# Fitting a nanobody to an AbiEii/AbiGii family toxin

How can a binder cover a hydrophobic patch that is flanked by charges? Burying nonpolar side chains is generally favorable, but stripping water from a lysine or glutamate is costly unless a polar partner replaces it. A site on a nucleotidyl transferase of the AbiEii/AbiGii toxin family poses this problem to a 122-residue nanobody. All structures and binding outcomes here come from computation rather than measurement.

Target sequence: MISIDELNEVKNRRKTNLYYEEKEYLQYIFLNALSKFADNFVFKGGTCLRICYGLERASEDLDFSTGLSLKKIIGIIDQCLKDFALLNVNCNVYSKKEYQGNLRIEARFEGPLFNGNPSSTNTLKLDFNKRKVKNEVARVIPQLFSDVPAFTIVALDDKEILVEKIRALINRGQPRDLYDVWVLLNNSVILDKKLLSAKLKEEKSKLENIKIPSKEAYTRDLKELLHYLPSYEQVKDYVLGKIVYPAKK

Starting nanobody: EVQLVESGGRLVRTGGSLRLSCAASGFTFSEYSIGWFRQAPGKEREVVAAILLNPDSPWHADSVKGRFTISRDNAKNTVYLQMNSLKPEDTAVYYCAAFELLQDDIDETGYWGQGTQVTVSS

The two are predicted to dock like this:
């Protein structure tokens, strides 16, 4: 297990806070353990954007697509969680929830910031679903923490993550999703309109039904996840402008 | 069948104001995005403002932001463009259009009105 001094050094270099940097350390341990099963899982979502694609906001949940049965998923996750003990990180699973073939596992950890008080623990939420994905890419994750070596994970392509984030805006309209779409578009990730149309058709959704969060929700929800928060109007107007004019010229 | 009819275009002086109307029939706004476009002589048609999302999400091009305002009257099934602080470069034929955001080439796939002339004099 790394020291608090190393965690502080990484936090300062990454421009995060200790809580989110500790969570990222735990995410790296888990992903390194899961890399032995990389062919069975496609890493996706906001934490994939952060770890694989350089997203600057803190991200909490680990999201995966998998074709495995729930029993096999649970067995693999139990093996991965044993790797925490090798690093002297105590782990306890406190929730397993199954819903329509999906699985959420929640675990609590005594990480570098643990001081003996239960309130000093940290958590990971692991989400697994059977949603079909089309574009996988192997990603080498460089070493960030001294006791977690570099590893390879299978990630969802950032073009497909962009499409999934736009679908999330239709379904739930969260400020993190708006921000993530803005970052991807601003970094020249091309919006694959055929893929977006196909994914929306699966849920009988229309792009016109995107839910734009309020300025207040945007500021409240993102202020602690980012070092620099771009203005709501800039982010909103940019995203709307990029989806408004599909002009083929 | 979708029909769009623009009205309200006329000659105004620089700094003046004008309100354009687009009466829509044959659809509900929940089925389409609706926008105002303009085309000046010798130039390509450009988007000016739109109501993109349900129930409403007004969007304005940078060239008109703060001066033009798109709005909707649900009771009249009509979309408006309020144009303030008009400049000579706003001189154009203004078109109302209904379109779907994922459709390619809205010039061919969208429904268009016939246009209304706006002329801004010095």

Residues are numbered sequentially along each chain, without an antibody numbering scheme.

At the start, the binder's CDR3 loop sets L101 against target L207, E208 and V244, and L102 against target K193, L196, S197 and L207. In CDR2, W59 covers target L240 and G241, while framework K65 forms a salt bridge with target D237. Each round makes substitutions in the template, the best binder so far, and is judged against it.

## Round 1

Is S33→N/F99→D/I106→Y expected to increase the binder's affinity for the target?

Prediction: No; a decrease is expected. In the template, S33 of CDR1 grazes target E208, while in CDR3, F99 brushes target E208 and V244 and I106 brushes target Y245. The variant cannot be placed reliably. An aspartate near E208 might be repelled, but no single substitution can be blamed. The template stays.

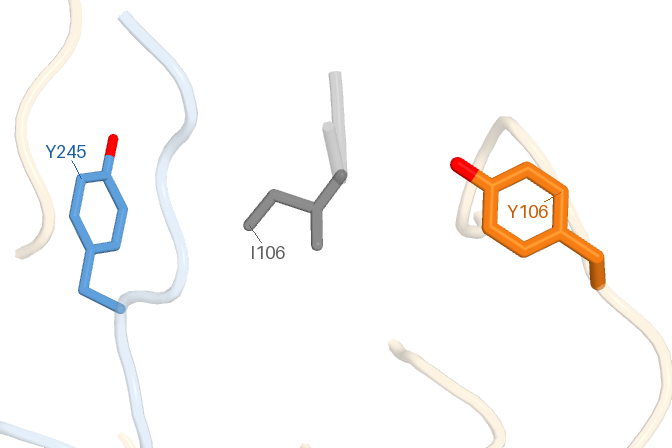
I106→Y beside target Y245, with the variant laid onto the template's pose, the old side chain gray, the new one orange and the target blue. Each close-up shows one of several predicted models, with close polar atoms joined by dashes; the text goes by what most predictions agree on, which may be fewer bonds.

## Round 2

What does F99→N do to the modelled strength of the complex?

Prediction: It weakens the modelled complex. Binder F99 makes only light contact with target E208 and V244, yet with asparagine there the binding geometry becomes uncertain. Together with the aspartate of round 1, this suggests that small polar side chains suit the position poorly. F99 is retained.

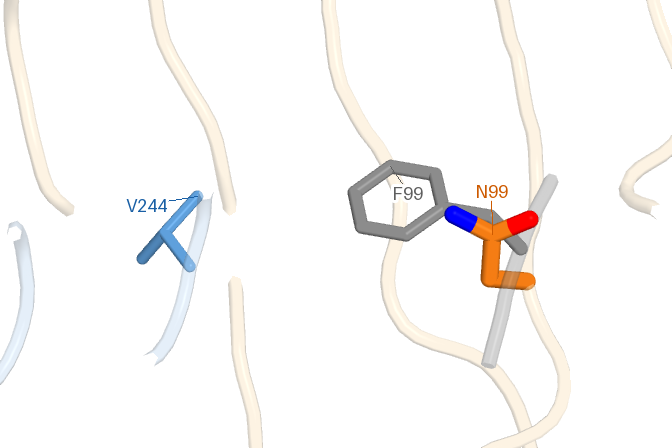
F99→N near target V244, with the variant laid onto the template's pose.

## Round 3

Is L53→Y/L101→V/L102→F neutral as far as predicted binding goes?

Prediction: No, it is computed to be detrimental. L53 of CDR2 rests on target E208, and the two CDR3 leucines cover a surface including target L196, L207 and V244. No dependable arrangement emerges for the variant. The shorter valine may fail to reach what L101 reaches, though the aromatic substitutions could also contribute. None is kept.

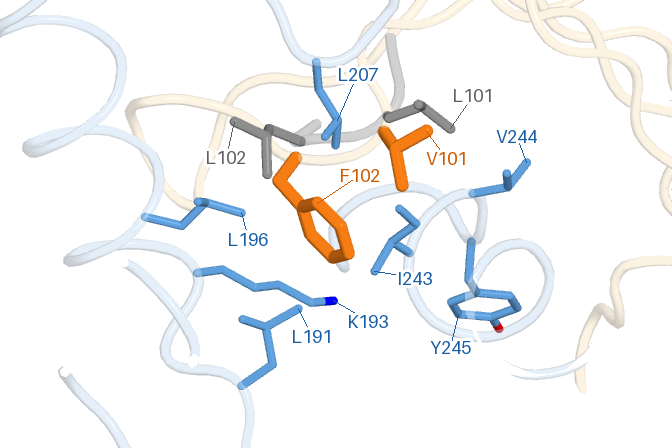
L102→F and L101→V among target L191, K193, L196, L207, I243, V244 and Y245.

## Round 4

How does the S30→W variant compare with the template in predicted affinity?

Prediction: It is expected to fall short. S30 of CDR1 just reaches target K206, and the tryptophan variant has no well-defined placement. So faint a contact does not explain the loss. Serine stays.

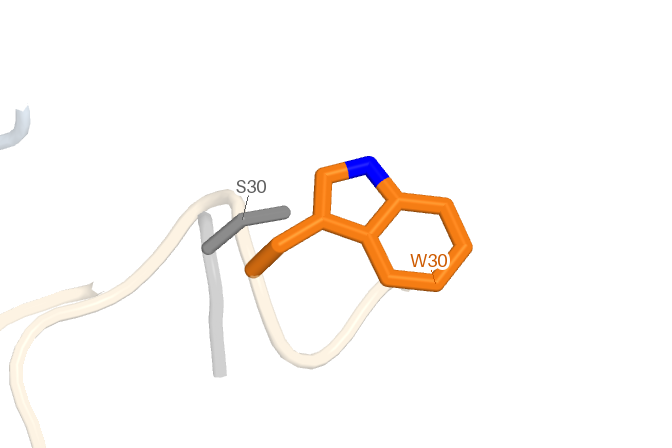
S30→W, with no target residue close enough to be drawn.

## Round 5

How does E100→N/I106→L look for binding?

Prediction: Poor; computed binding deteriorates. In the template's CDR3, E100 skims target E208 and I106 skims target Y245. Removing an acid near another acid and exchanging isoleucine for its isomer both seem mild, yet the variant's position on the target is unresolved. The contacts offer no clear cause, and the template stands.

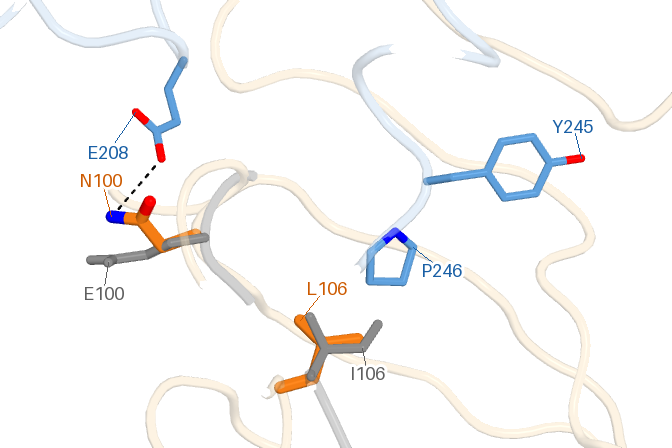
I106→L and E100→N with target E208, Y245 and P246.

## Round 6

Is L53→R/S57→Y expected to increase affinity for the target?

Prediction: Yes, an increase is expected. In CDR2, R53 keeps leucine's packing against target E208 and adds a hydrogen bond to target N209. Where S57 only grazes target L240, Y57 lies against target I212 and hydrogen-bonds to its backbone.

These longer side chains combine a packing surface with a polar tip. That apparently outweighs two costs at target K206: the positive charge of R53 comes close to it, and binder E31 loses a backbone hydrogen bond with it. The credit cannot be divided, and both substitutions enter the template.

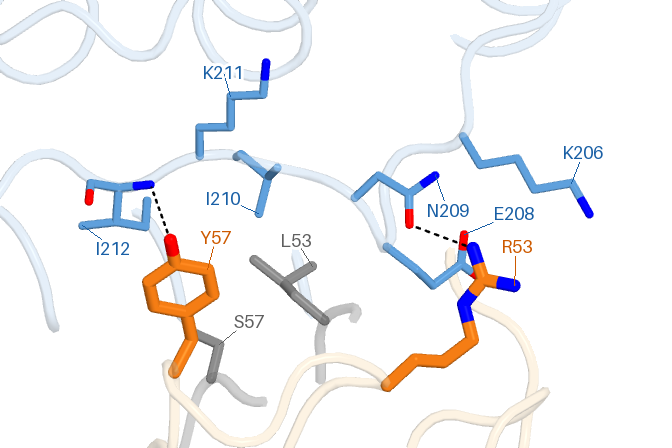
L53→R and S57→Y with target K206, E208, N209 and I212, the old binder laid onto the new pose.

## Round 7

What does E100→G/L101→F do to the predicted strength of the complex?

Prediction: It is expected to weaken it greatly. Binder L101 nestles among target L207, E208 and V244 and makes a backbone hydrogen bond with E208, which binder E100 scarcely touches. The variant yields no trustworthy complex. Phenylalanine may be too bulky here, or glycine may loosen the loop. Neither is adopted.

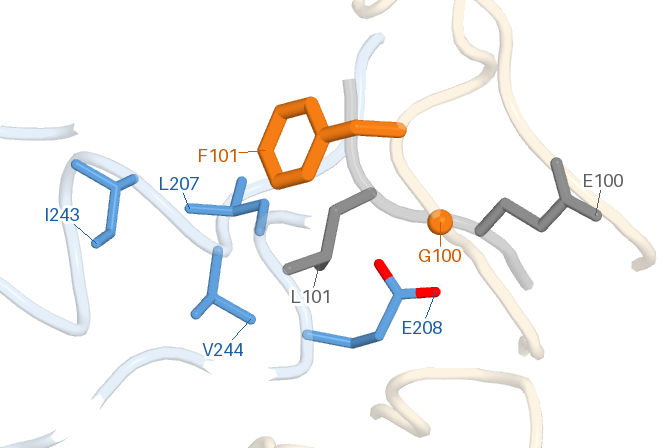
L101→F and E100→G with target L207, E208, I243 and V244.

## Round 8

Is S33→T a neutral change for computed binding?

Prediction: No, it is predicted to be beneficial. Threonine touches target E208 as lightly as serine does, but binder A50 now packs against target V244. Threonine keeps the hydroxyl and adds a methyl group, which may help settle neighboring residues, so the benefit is plausibly indirect. T33 is carried forward.

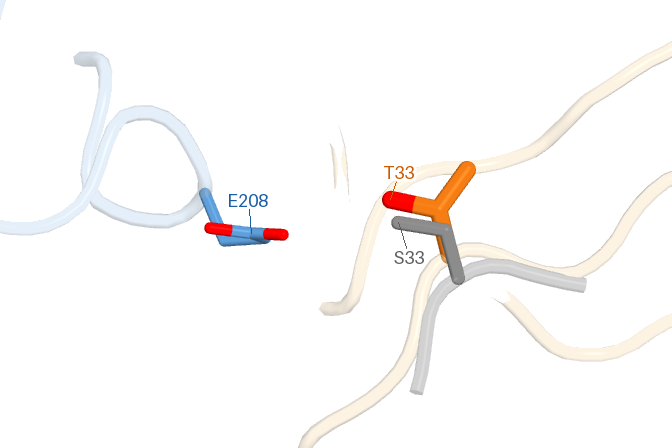
S33→T beside target E208.

## Round 9

How does W59→N/Q103→D compare with the template in computed affinity?

Prediction: It is expected to fall far short. Binder W59 spreads across target helix residues D237, L240, G241 and V244 and hydrogen-bonds to the D237 backbone, whereas Q103 of CDR3 has no consistent contact. The variant's placement is unreliable. Losing the broad indole ring is the likelier cause, although the added acid is not tested separately. The template is unchanged.

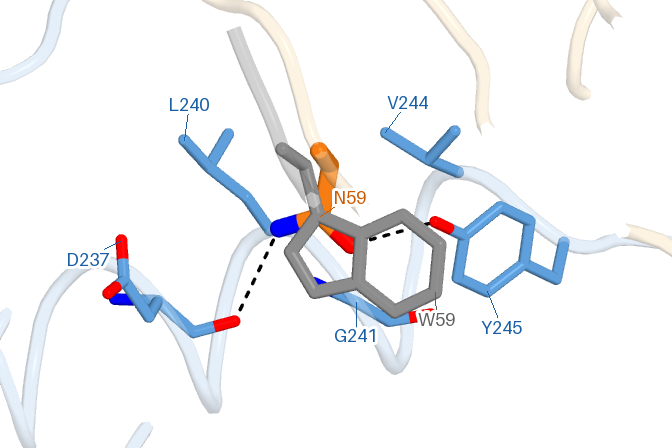
W59→N with target D237, L240, G241, V244 and Y245.

## Round 10

How does Y57→N/E100→N/D104→E look for binding?

Prediction: Unremarkable, with modelled binding about the same. Binder N57 gives up tyrosine's packing and hydrogen bond at target I212, merely brushing I210, I212 and K236. In CDR3, position 100 still skims target E208, and position 104 keeps a faint contact with target K194 while losing one with A247.

The Y57 contacts may therefore be dispensable, unless the other substitutions compensate. Tolerance of E100→N here also points tentatively to I106→L as the trouble in round 5. The template is kept.

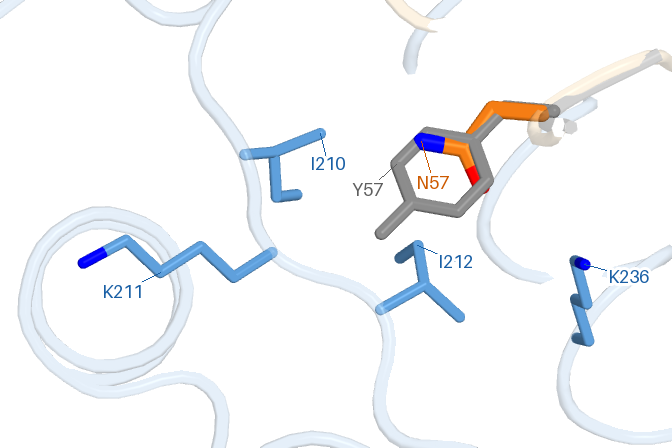
Y57→N with target I210, K211, I212 and K236.

## Round 11

Is L52→Y/L101→R/D104→W expected to raise affinity?

Prediction: No; a large decrease is expected. Binder L52 in CDR2 leans on target L240 and V244, L101 sits among target L207, E208 and V244, and D104 is peripheral. No convincing fit is found for the variant. Arginine may bring charge onto a largely nonpolar surface, and the larger rings may cause crowding. All three are dropped.

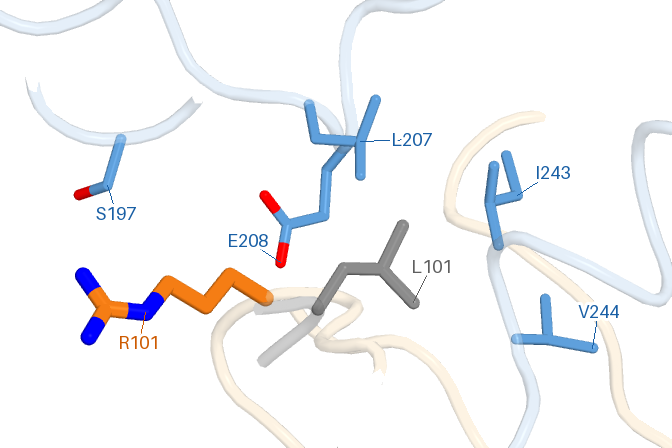
L101→R with target S197, L207, E208, I243 and V244, the variant laid onto the template's pose.

## Round 12

What does P58→M/L102→F/D105→E do to the computed strength of the complex?

Prediction: It strengthens the modelled complex. Binder F102 retains leucine's contacts with target K193 and L196, trades S197 and L207 for L191, I243 and P246, and forms backbone-to-backbone hydrogen bonds with I243 and V244. M58, like proline, only grazes target L240, and position 105 still has no steady partner.

Elsewhere, binder D56 gains a backbone hydrogen bond with target K236 and F99 packs against target V244, although binder E100 now lies near the like-charged target E208. F102 seems the likeliest contributor, but it is not isolated. If so, the loss in round 3 probably reflects its companions there. All three substitutions join the template.

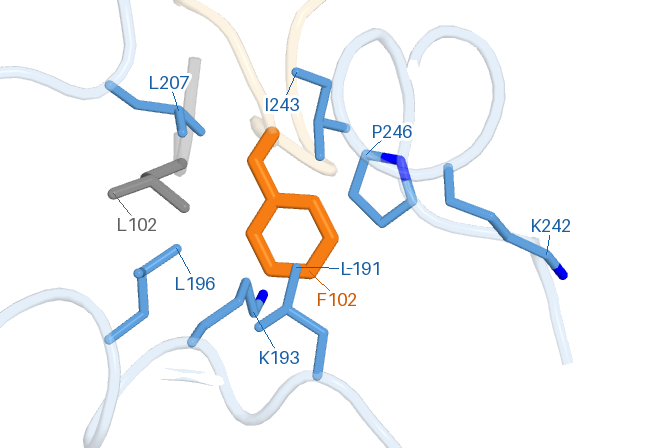
L102→F among target L191, K193, L196, L207, K242, I243 and P246.

## Round 13

Is L101→K neutral as far as predicted binding goes?

Prediction: No, it is expected to be severely detrimental. Leucine packs against target L207, E208 and V244, while the lysine variant cannot be positioned with confidence. The nearby acid E208 evidently does not compensate. With valine, phenylalanine and arginine also appearing in losing variants, this position seems to need both leucine's shape and its nonpolar character. L101 stays.

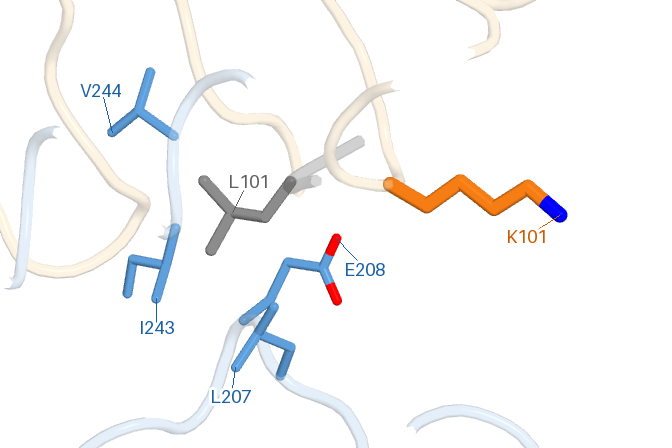
L101→K with target L207, E208, I243 and V244, the variant laid onto the template's pose.

## Round 14

How does E100→P/F102→D compare with the template in modelled affinity?

Prediction: It is computed to fall far short. Proline removes the like-charge pairing with target E208, but D102 loses phenylalanine's packing and backbone hydrogen bonds, only skimming target K193, S197 and L207. The binder shifts: its D56 loses the bond with target K236, and its D104 loses a salt bridge with target K193 and packing against P246. A small charged group probably cannot replace the ring, and proline may also distort the loop. Neither is kept.

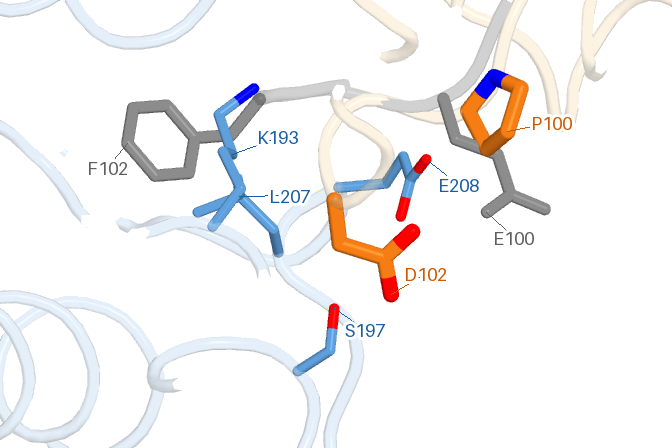
F102→D and E100→P with target K193, S197, L207 and E208, the old binder laid onto the new pose.

## The best design and what the target favors

The round 12 design ranks highest, with predicted binding far better than that of the start. It carries S33→T/L53→R/S57→Y/P58→M/L102→F/D105→E, and its interface is modelled with confidence.

Final nanobody: EVQLVESGGRLVRTGGSLRLSCAASGFTFSEYTIGWFRQAPGKEREVVAAILRNPDYMWHADSVKGRFTISRDNAKNTVYLQMNSLKPEDTAVYYCAAFELFQDEIDETGYWGQGTQVTVSS

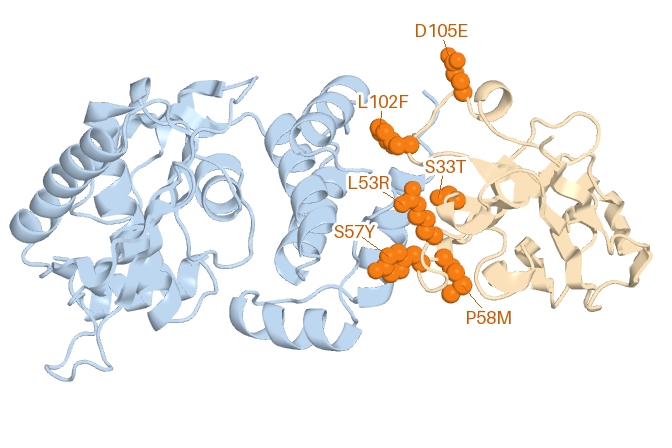
The whole final complex, with the target pale blue, the binder pale orange and side chains that differ from the start as orange spheres.

The predictions favor a hydrophobic core on the binder: leucine at 101 against target L207 and V244, phenylalanine at 102 reaching target L191, L196 and I243, and tryptophan at 59 over target L240 and G241. Binder F99 and I106 extend this packing to target V244 and Y245, and threonine is preferred over serine at 33.

Around that core, the favored design has polar partners: binder R53 for target N209, K65 for target D237 and D104 for target K193. The bond from Y57 to target I212 appears more negotiable. The predictions argue against charge at 101 or 102, a different shape at 101, tryptophan at 30, and small polar replacements for the rings at 59 and 99.